The target was a NUDIX domain-containing protein from Oceanospirillum.

Target sequence: MSRERIAALPVRKRKNRADEICLVTSRQHGYWMIPMGKKERKLSKADVARLEAYEEAGVLGTLSRRKCFAVNTCSGKKGKKRSVIIYPMKVRNILKRWPEKRERKRCWIPVKKLKKYLADKTLAKAISKQLI

Starting minibinder sequence: SEAELDAKVEGFYKKTSQAVKDDNVKDARKYKDQALKTQSKNPDSFVKKLQLYSSQVLKAPNTDHQEIWLQGLSKYKDLARQ

A model of the two together, with the target as the first chain:
């Protein structure tokens, strides 16, 4: 059974500055990642992406369905392969209180710094190529 | 009874939807919370509500209402996993 993860890629536009990506820390090890989770029965992948962005990062917005893409990576412990389906999201609101605020830190970084911050360097490279 | 609880949940869901149409965030939150409280007493139909809340997130007129529907969706997801 392949490991599939559904992720949101929250992007906010900055006036006179580069666009920024929302990252969150993982619960267990505190590594920087994008909001993501497992598929859910009876929900579309887009629904899961919206929900994970809300629950993990406290961000609301609209998905760019036409720009979703997949990244095959070997991240995680033990080096297991997984597929991450990524839905870019135009951020419309950033909440001050959200479900996982007490368990995760949140930050906003410019796209050019993704490789520095994301623990999964394969994922960072793929995202950087998609967000020009 | 189960039928009575289902009718109450449906009533609160309809009031939530109407409050959203009226752009009444306070009432939408109130009725959504009442729907969730009532639904927790009857888990058999929560999967159907999961899909209904998901569709409402897409239709939300602004992010205040989007958040309300996402709160409900998150709770129904938790109930569906039990």
């Amino acid at each position: 059974m392949s490991r599939e993860r559904i992720a949101a890629l929250p992007v906010r536009k900055r006036k006179n500055r580069a666009d920024e990506i929302c990252l969150v820390t993982s619960r267990q090890h505190g590594y920087w990642m994008i909001p993501m989770g497992k598929k859910e029965r009876k929900l579309s992948k887009a629904d899961v992406a919206r929900l994970e962005a809300y629950e993990e990062a406290g961000v609301l917005g609209t998905l760019s369905r036409r720009k979703c893409f997949a990244v095959n990576t070997c991240s995680g412990k033990k080096g297991k392969k997984r597929s991450v389906i990524i839905y870019p999201m135009k951020v419309r609101n950033i909440l001050k209180r959200w479900p996982e605020k007490r368990e995760r830190k949140r930050c906003w970084i410019p796209v050019k710094k993704l490789k520095k911050y994301l623990a999964d360097k394969t994922l960072a490279k793929a995202i950087s190529k998609q967000l020009i | 009874s189960e039928a009575e609880l289902d009718a109450k949940v449906e009533g609160f869901y309809k009031k939530t939807s109407q409050a959203v149409k009226d752009d009444n965030v306070k009432d939408a939150r109130k009725y959504k919370d009442q729907a969730l409280k009532t639904q927790s007493k009857n888990p058999d139909s929560f999967v159907k509500k999961l899909q209904l809340y998901s569709s409402q997130v897409l239709k939300a007129p602004n992010t205040d209402h989007q958040e309300i529907w996402l709160q409900g969706l998150s709770k129904y997801k938790d109930l569906a996993r039990q």

All structures here were predicted, and every statement about binding was computed from them rather than measured.

With the binder edits Leu58 to Tyr and Gln71 to Val in place, predicted binding fell below that of the starting design, which remained the running best. Leu58 in helix 3 had grazed the target's Arg50, whereas the tyrosine hydrogen-bonded to the target's Arg65. Position 71 in helix 4 only brushed the target's Tyr54 with either side chain. These contacts did not explain the decline, and neither edit could be singled out.

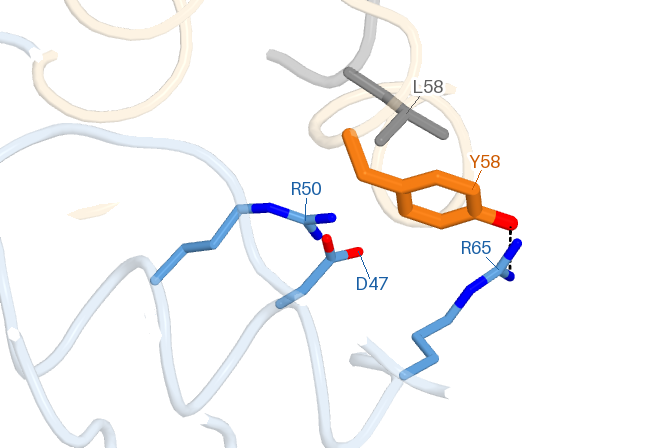
Leu58 to Tyr, with the old side chain in gray, the new one in orange, and target residues Asp47, Arg50 and Arg65 in blue. Throughout, dashed lines are the polar contacts of just the one model drawn; the text counts only contacts that most of the models share.

Predicted binding to the target, given Lys77 to Glu, dropped sharply. This helix 4 lysine had lain against the target's Glu40 and Leu51 and formed a salt bridge with its Glu55. The mutant could not be placed reliably on the target. Reversing the charge beside two glutamates probably turned attraction into repulsion.

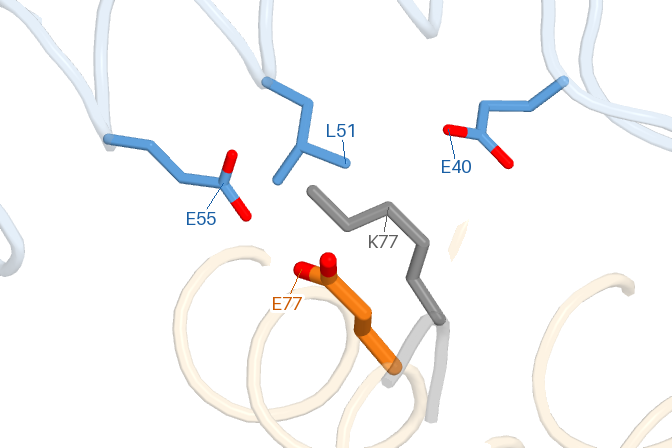
Lys77 to Glu, overlaid on the earlier design's pose, with target residues Glu40, Leu51 and Glu55.

The Leu50 to Asn mutant was built from the running best and was predicted to be the weaker binder. The helix 3 leucine had skimmed the target's Lys42 and Leu43, and the asparagine hydrogen-bonded to the backbone of that lysine. Binder Leu70 gained contact with target Arg50, but binder Gln51, Leu73 and Ser74 lost their packing against target Lys42, Leu51 and Glu55, respectively. The losses apparently outweighed the gains.

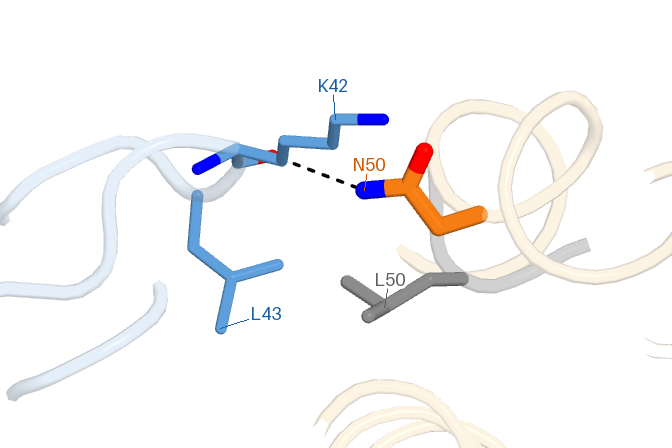
Leu50 to Asn beside target residues Lys42 and Leu43.

Once Leu73 to Tyr and Lys77 to Glu were introduced, the modelled interaction weakened greatly. Both original helix 4 residues had rested on the target's Leu51, with the lysine also pairing with its Glu55, and no dependable complex emerged without them. Because the charge reversal had been very damaging alone, this mutant revealed little about the tyrosine.

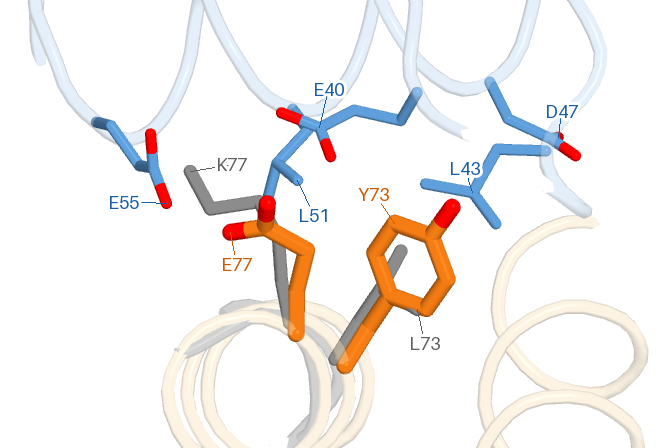
Lys77 to Glu and Leu73 to Tyr, overlaid on the earlier design's pose, with target residues Glu40, Leu43, Asp47, Leu51 and Glu55.

The sequence containing Thr63 to Tyr was predicted to bind more loosely. In helix 4, the threonine had fitted against the target's Leu60, Arg92 and Asn93 and hydrogen-bonded to that asparagine. Tyrosine kept the packing and extended it to target Gly61, but the hydrogen bond vanished, as did one from binder Gln66 to the Gly61 backbone. The bulky ring seemed a poor trade for these polar contacts.

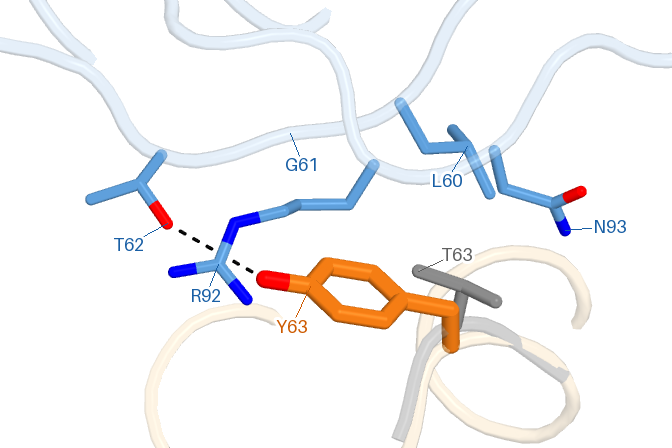
Tyr replacing Thr63 among target residues Leu60, Gly61, Thr62, Arg92 and Asn93.

With Ser40 to Glu in place, computed binding stayed about level, and the edit was not kept. Neither side chain at this loop position made lasting contact with the target, which probably explained the tolerance. Binder Gln51 lost its packing against target Lys42 at no evident cost.

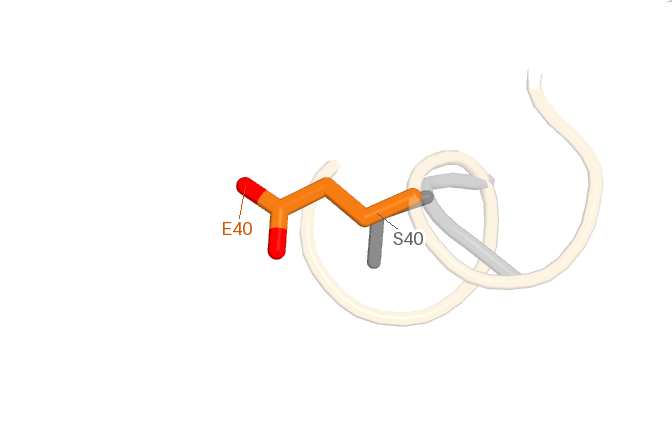
Ser40 to Glu, with no target residue near enough to draw.

Expected binding, given Ser74 to Phe and Lys77 to Ser, dropped steeply. Both original helix 4 residues had engaged the target's Glu55, the serine through a hydrogen bond and the lysine through a salt bridge. The mutant had no trustworthy docked arrangement. Depriving the carboxylate of both partners was a plausible cause, although the edits' separate effects were unknown.

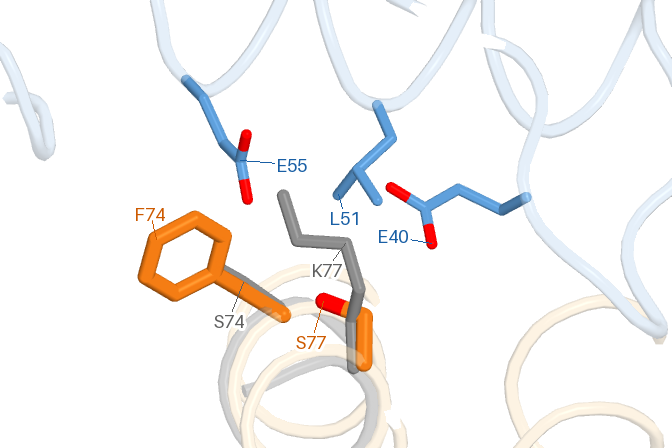
Ser74 to Phe and Lys77 to Ser, overlaid on the earlier design's pose, with target residues Glu40, Leu51 and Glu55.

A mutant with Leu70 to Ile and Lys77 to Ile was built from the running best and was predicted to be much the weaker binder. Leu70 in helix 4 had nestled against the target's Leu51 and Tyr54; the new contacts were unknown because the mutant's placement was uncertain. Isoleucine could not replace the lysine's salt bridge to target Glu55, and its branching near the backbone may have suited the helix poorly at either site.

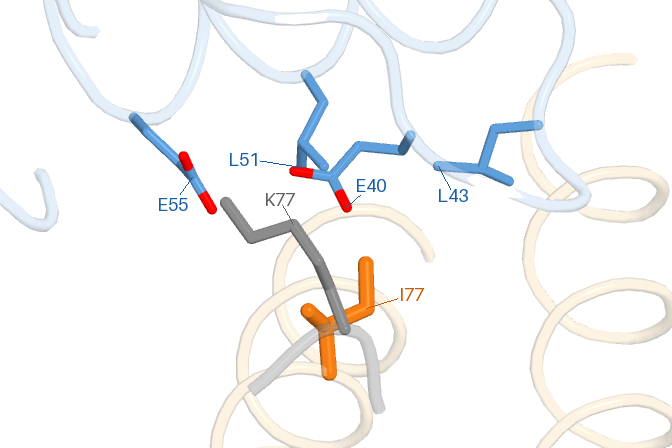
Lys77 to Ile, overlaid on the earlier design's pose, with target residues Glu40, Leu43, Leu51 and Glu55.

Once Glu67 to Lys and Leu73 to Asp were introduced, the computed interaction weakened severely. In helix 4, Glu67 had leaned on the target's Leu95 and Leu73 on its Leu51, but the mutant found no convincing position. A carboxylate is costly to bury against a leucine, which made the aspartate a suspect, though the charge reversal at position 67 could also have contributed.

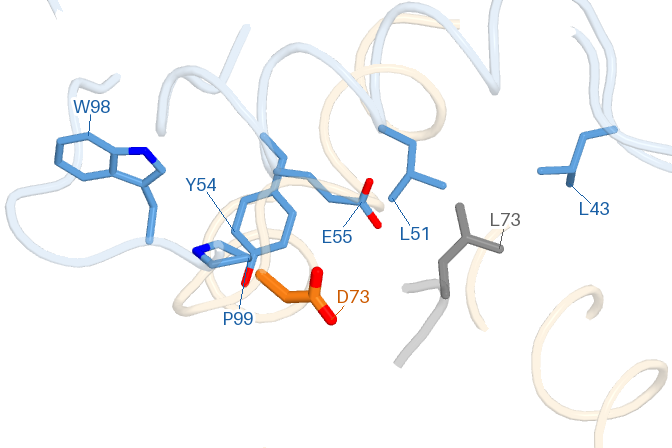
Leu73 to Asp, overlaid on the earlier design's pose, with target residues Leu43, Leu51, Tyr54, Glu55, Trp98 and Pro99.

The sequence containing Arg81 to His was predicted to bind with roughly unchanged tightness, so the starting design remained the running best. The helix 4 arginine had formed a salt bridge with the target's Glu40, and histidine hydrogen-bonded to the same residue. A polar contact appeared sufficient here.

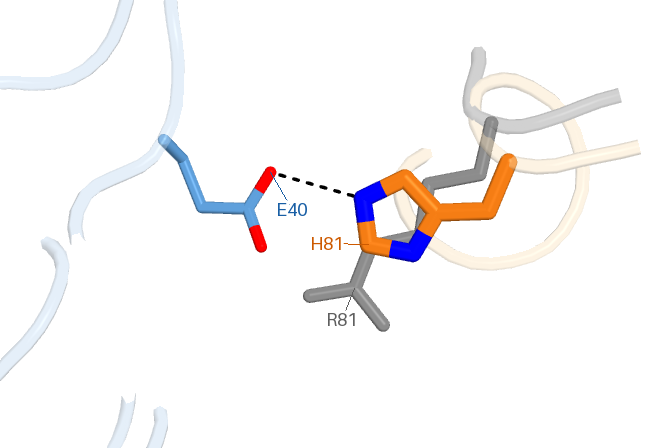
Arg81 to His beside target residue Glu40.

With Glu2 to Lys and Lys32 to Gln in place, predicted binding rose greatly, and this mutant became the running best. Neither position, in helices 1 and 2 respectively, touched the target consistently before or after. Elsewhere, binder Leu58 settled against target Arg50, while binder Gln51 lost its packing on target Lys42. These shifts did not readily explain so large a gain. An indirect effect on charge distribution or helix arrangement was possible, and neither edit could be credited alone.

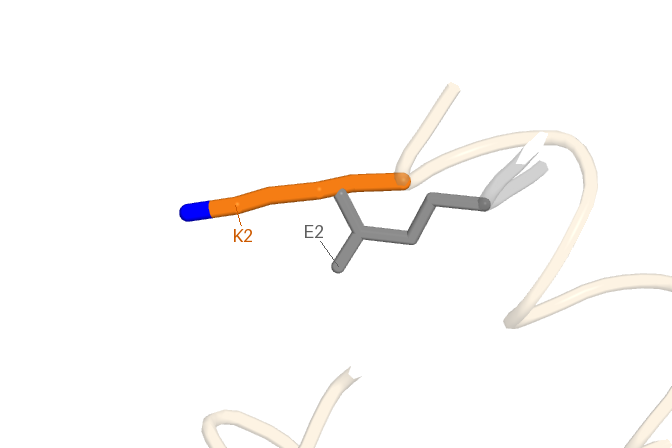
Glu2 to Lys, with no target residue near enough to draw.

Modelled binding, given Leu73 to Tyr and Arg81 to Lys, dropped far below that of the new running best. The tyrosine retained contact with target Leu51 and added target Leu43, but the lysine did not maintain arginine's salt bridge to target Glu40. Binder Lys77 also lost its packing against that glutamate, and binder Leu58 against target Arg50. The reduced contact with Glu40 may have mattered, as may the ring's bulk.

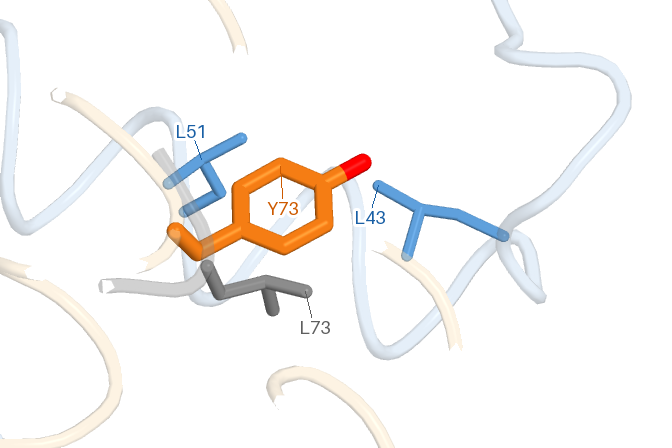
Leu73 to Tyr beside target residues Leu43 and Leu51.

The Lys59 to Ser mutant was built from the running best and was predicted to be neither clearly stronger nor weaker. This helix 3 position had no persistent target contact with either residue, consistent with its charge and length mattering little. The edit was not carried forward.

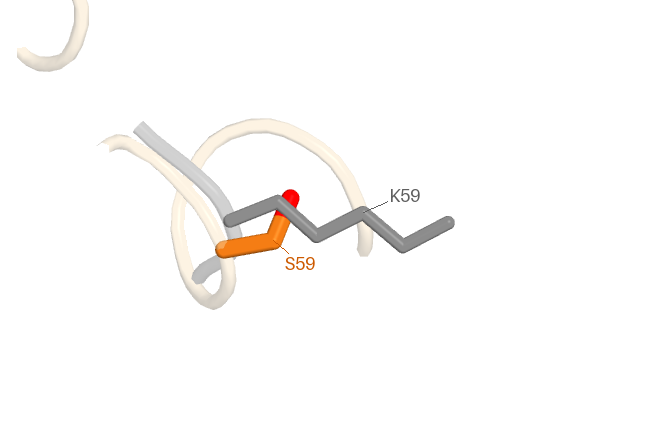
Lys59 to Ser, with no target residue near enough to draw.

Once His65 to Phe was introduced, the predicted interaction strengthened, and the edit joined the running best. Neither residue at this helix 4 position engaged the target steadily, yet the interface shifted. The backbones of binder Ala60 and Pro61 gained hydrogen bonds to target Arg92, and binder Asp44 replaced Val47 against target Lys42. Binder Thr63 and Glu67 lost their packing against target Leu60. The more hydrophobic ring may have acted within the binder, positioning the loop before helix 4 to meet the arginine.

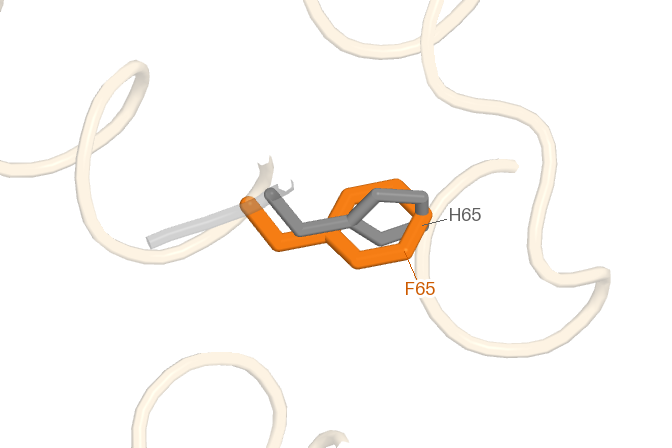
His65 to Phe, with no target residue near enough to draw.

The sequence containing Leu70 to Tyr was expected to bind more loosely than this running best. The leucine had sat among Arg50, Leu51 and Tyr54 on a target helix. Tyrosine exchanged the Leu51 contact for one with target Leu60, against which binder Gln66 no longer packed. The ring was probably too long for the space that leucine had filled.

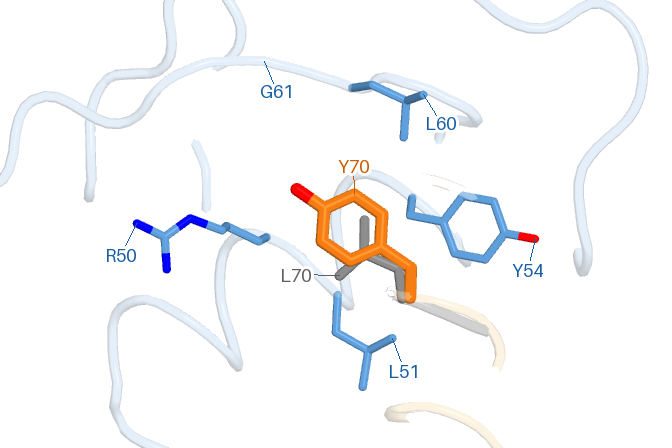
Leu70 to Tyr among target residues Arg50, Leu51, Tyr54, Leu60 and Gly61.

With Glu67 to Ala in place, predicted binding stayed roughly level, leaving the running best unchanged. The glutamate had lain along the target's Tyr54 and Leu95, whereas alanine only grazed its Tyr54 and Leu60. That packing, like the negative charge, seemed dispensable.

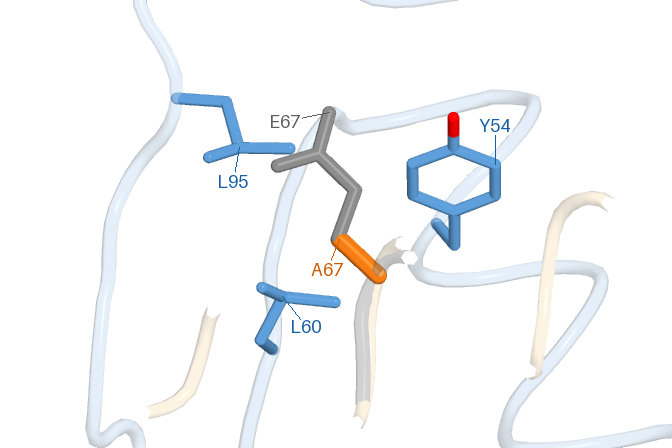
Glu67 to Ala near target residues Tyr54, Leu60 and Leu95.

Computed binding to the target, given Gln71 to Tyr, dropped. In the running best, this helix 4 glutamine both packed against and hydrogen-bonded to the target's Tyr54, which the new ring scarcely reached. Binder Ala60 and Pro61 also lost their bonds to target Arg92, and binder Asp44 left target Lys42. Renewed packing by binder Val47, Thr63 and Ser74 apparently could not make up for the missing hydrogen bonds.

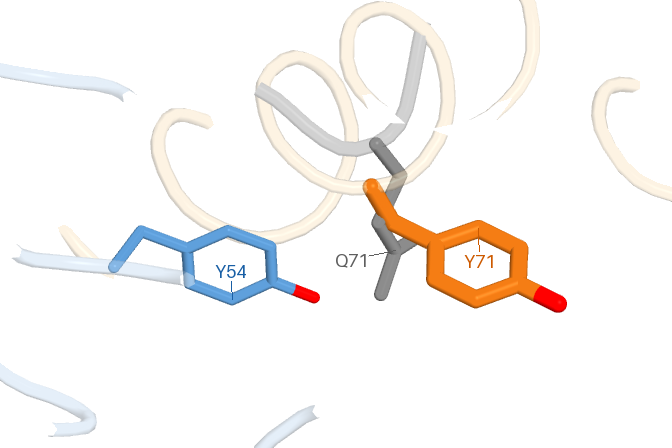
Gln71 to Tyr beside target residue Tyr54.

The Trp69 to Gln mutant was built from the running best and was predicted to be by far the weaker binder. The helix 4 tryptophan had only brushed target Asp47, and glutamine made no lasting contact, so direct interactions explained little. However, binder Asp44, Leu58 and Ala60 lost contacts with target Lys42, Arg50 and Arg92, respectively, while binder Val47, Thr63 and Ser74 regained packing. The large ring may have braced the binder in a shape that suited the target.

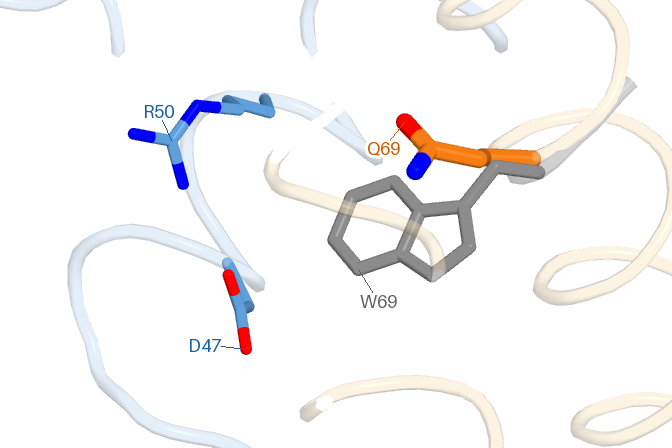
Trp69 to Gln near target residues Asp47 and Arg50.

Once Leu73 to Asn was introduced, the modelled interaction weakened. Leucine had rested against the target's Asp47 and Leu51. Asparagine instead met its Leu43 and Leu51, while binder Trp69 took up packing against Asp47. A polar amide was probably a poorer partner for these two leucines than a hydrocarbon side chain would have been.

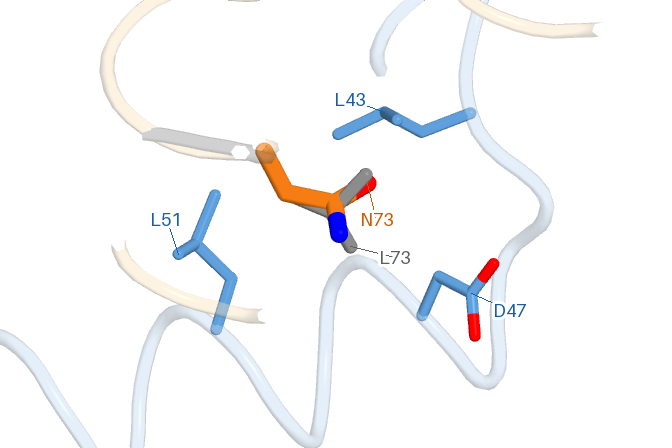
Leu73 to Asn among target residues Leu43, Asp47 and Leu51.

The best design overall carried Glu2 to Lys, Lys32 to Gln and His65 to Phe. Its interface was modelled with confidence, and its predicted binding was far better than that of the start.

Final sequence: SKAELDAKVEGFYKKTSQAVKDDNVKDARKYQDQALKTQSKNPDSFVKKLQLYSSQVLKAPNTDFQEIWLQGLSKYKDLARQ

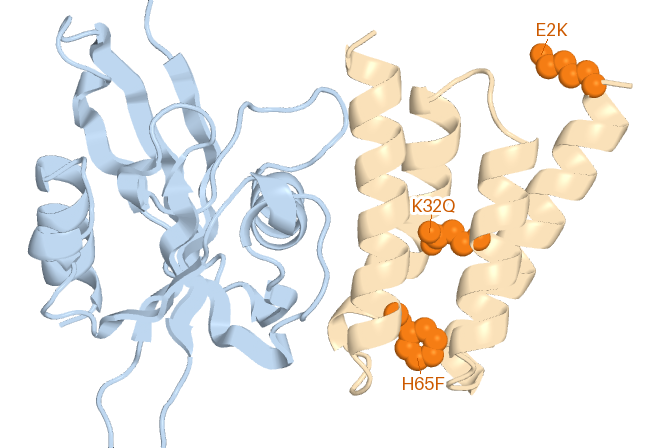
The whole final complex, with the target in pale blue, the binder in pale orange, and the side chains that differ from the start as orange spheres.

The predictions favored a binder whose helix 4 carried most of the interface. Leu70 and Leu73 supplied medium-sized hydrophobic side chains around target Leu51. Lys77 supplied a positive charge among target Glu40, Glu52 and Glu55, and every mutant lacking it fared far worse. Nearby, binder Ser74 hydrogen-bonded to target Glu55, and either arginine or histidine at position 81 served target Glu40. Polar side chains at binder Thr63, Gln66 and Gln71 provided hydrogen bonds to the target's Asn93, Gly61 backbone and Tyr54, respectively. Outside that helix, binder Asp44 paired with target Arg41, and the backbones of binder Leu58, Ala60 and Pro61 held target Arg92.

The predictions also favored binder residues with little or no target contact: aromatic Phe65 and Trp69, and Lys2 with Gln32 as a pair. Binder positions 40, 59 and 67 tolerated glutamate, serine and alanine, respectively. The changes to avoid were a negative charge at 77, asparagine at 50 or 73, tyrosine at 63, 70 or 71, and the exchange of Trp69 for glutamine.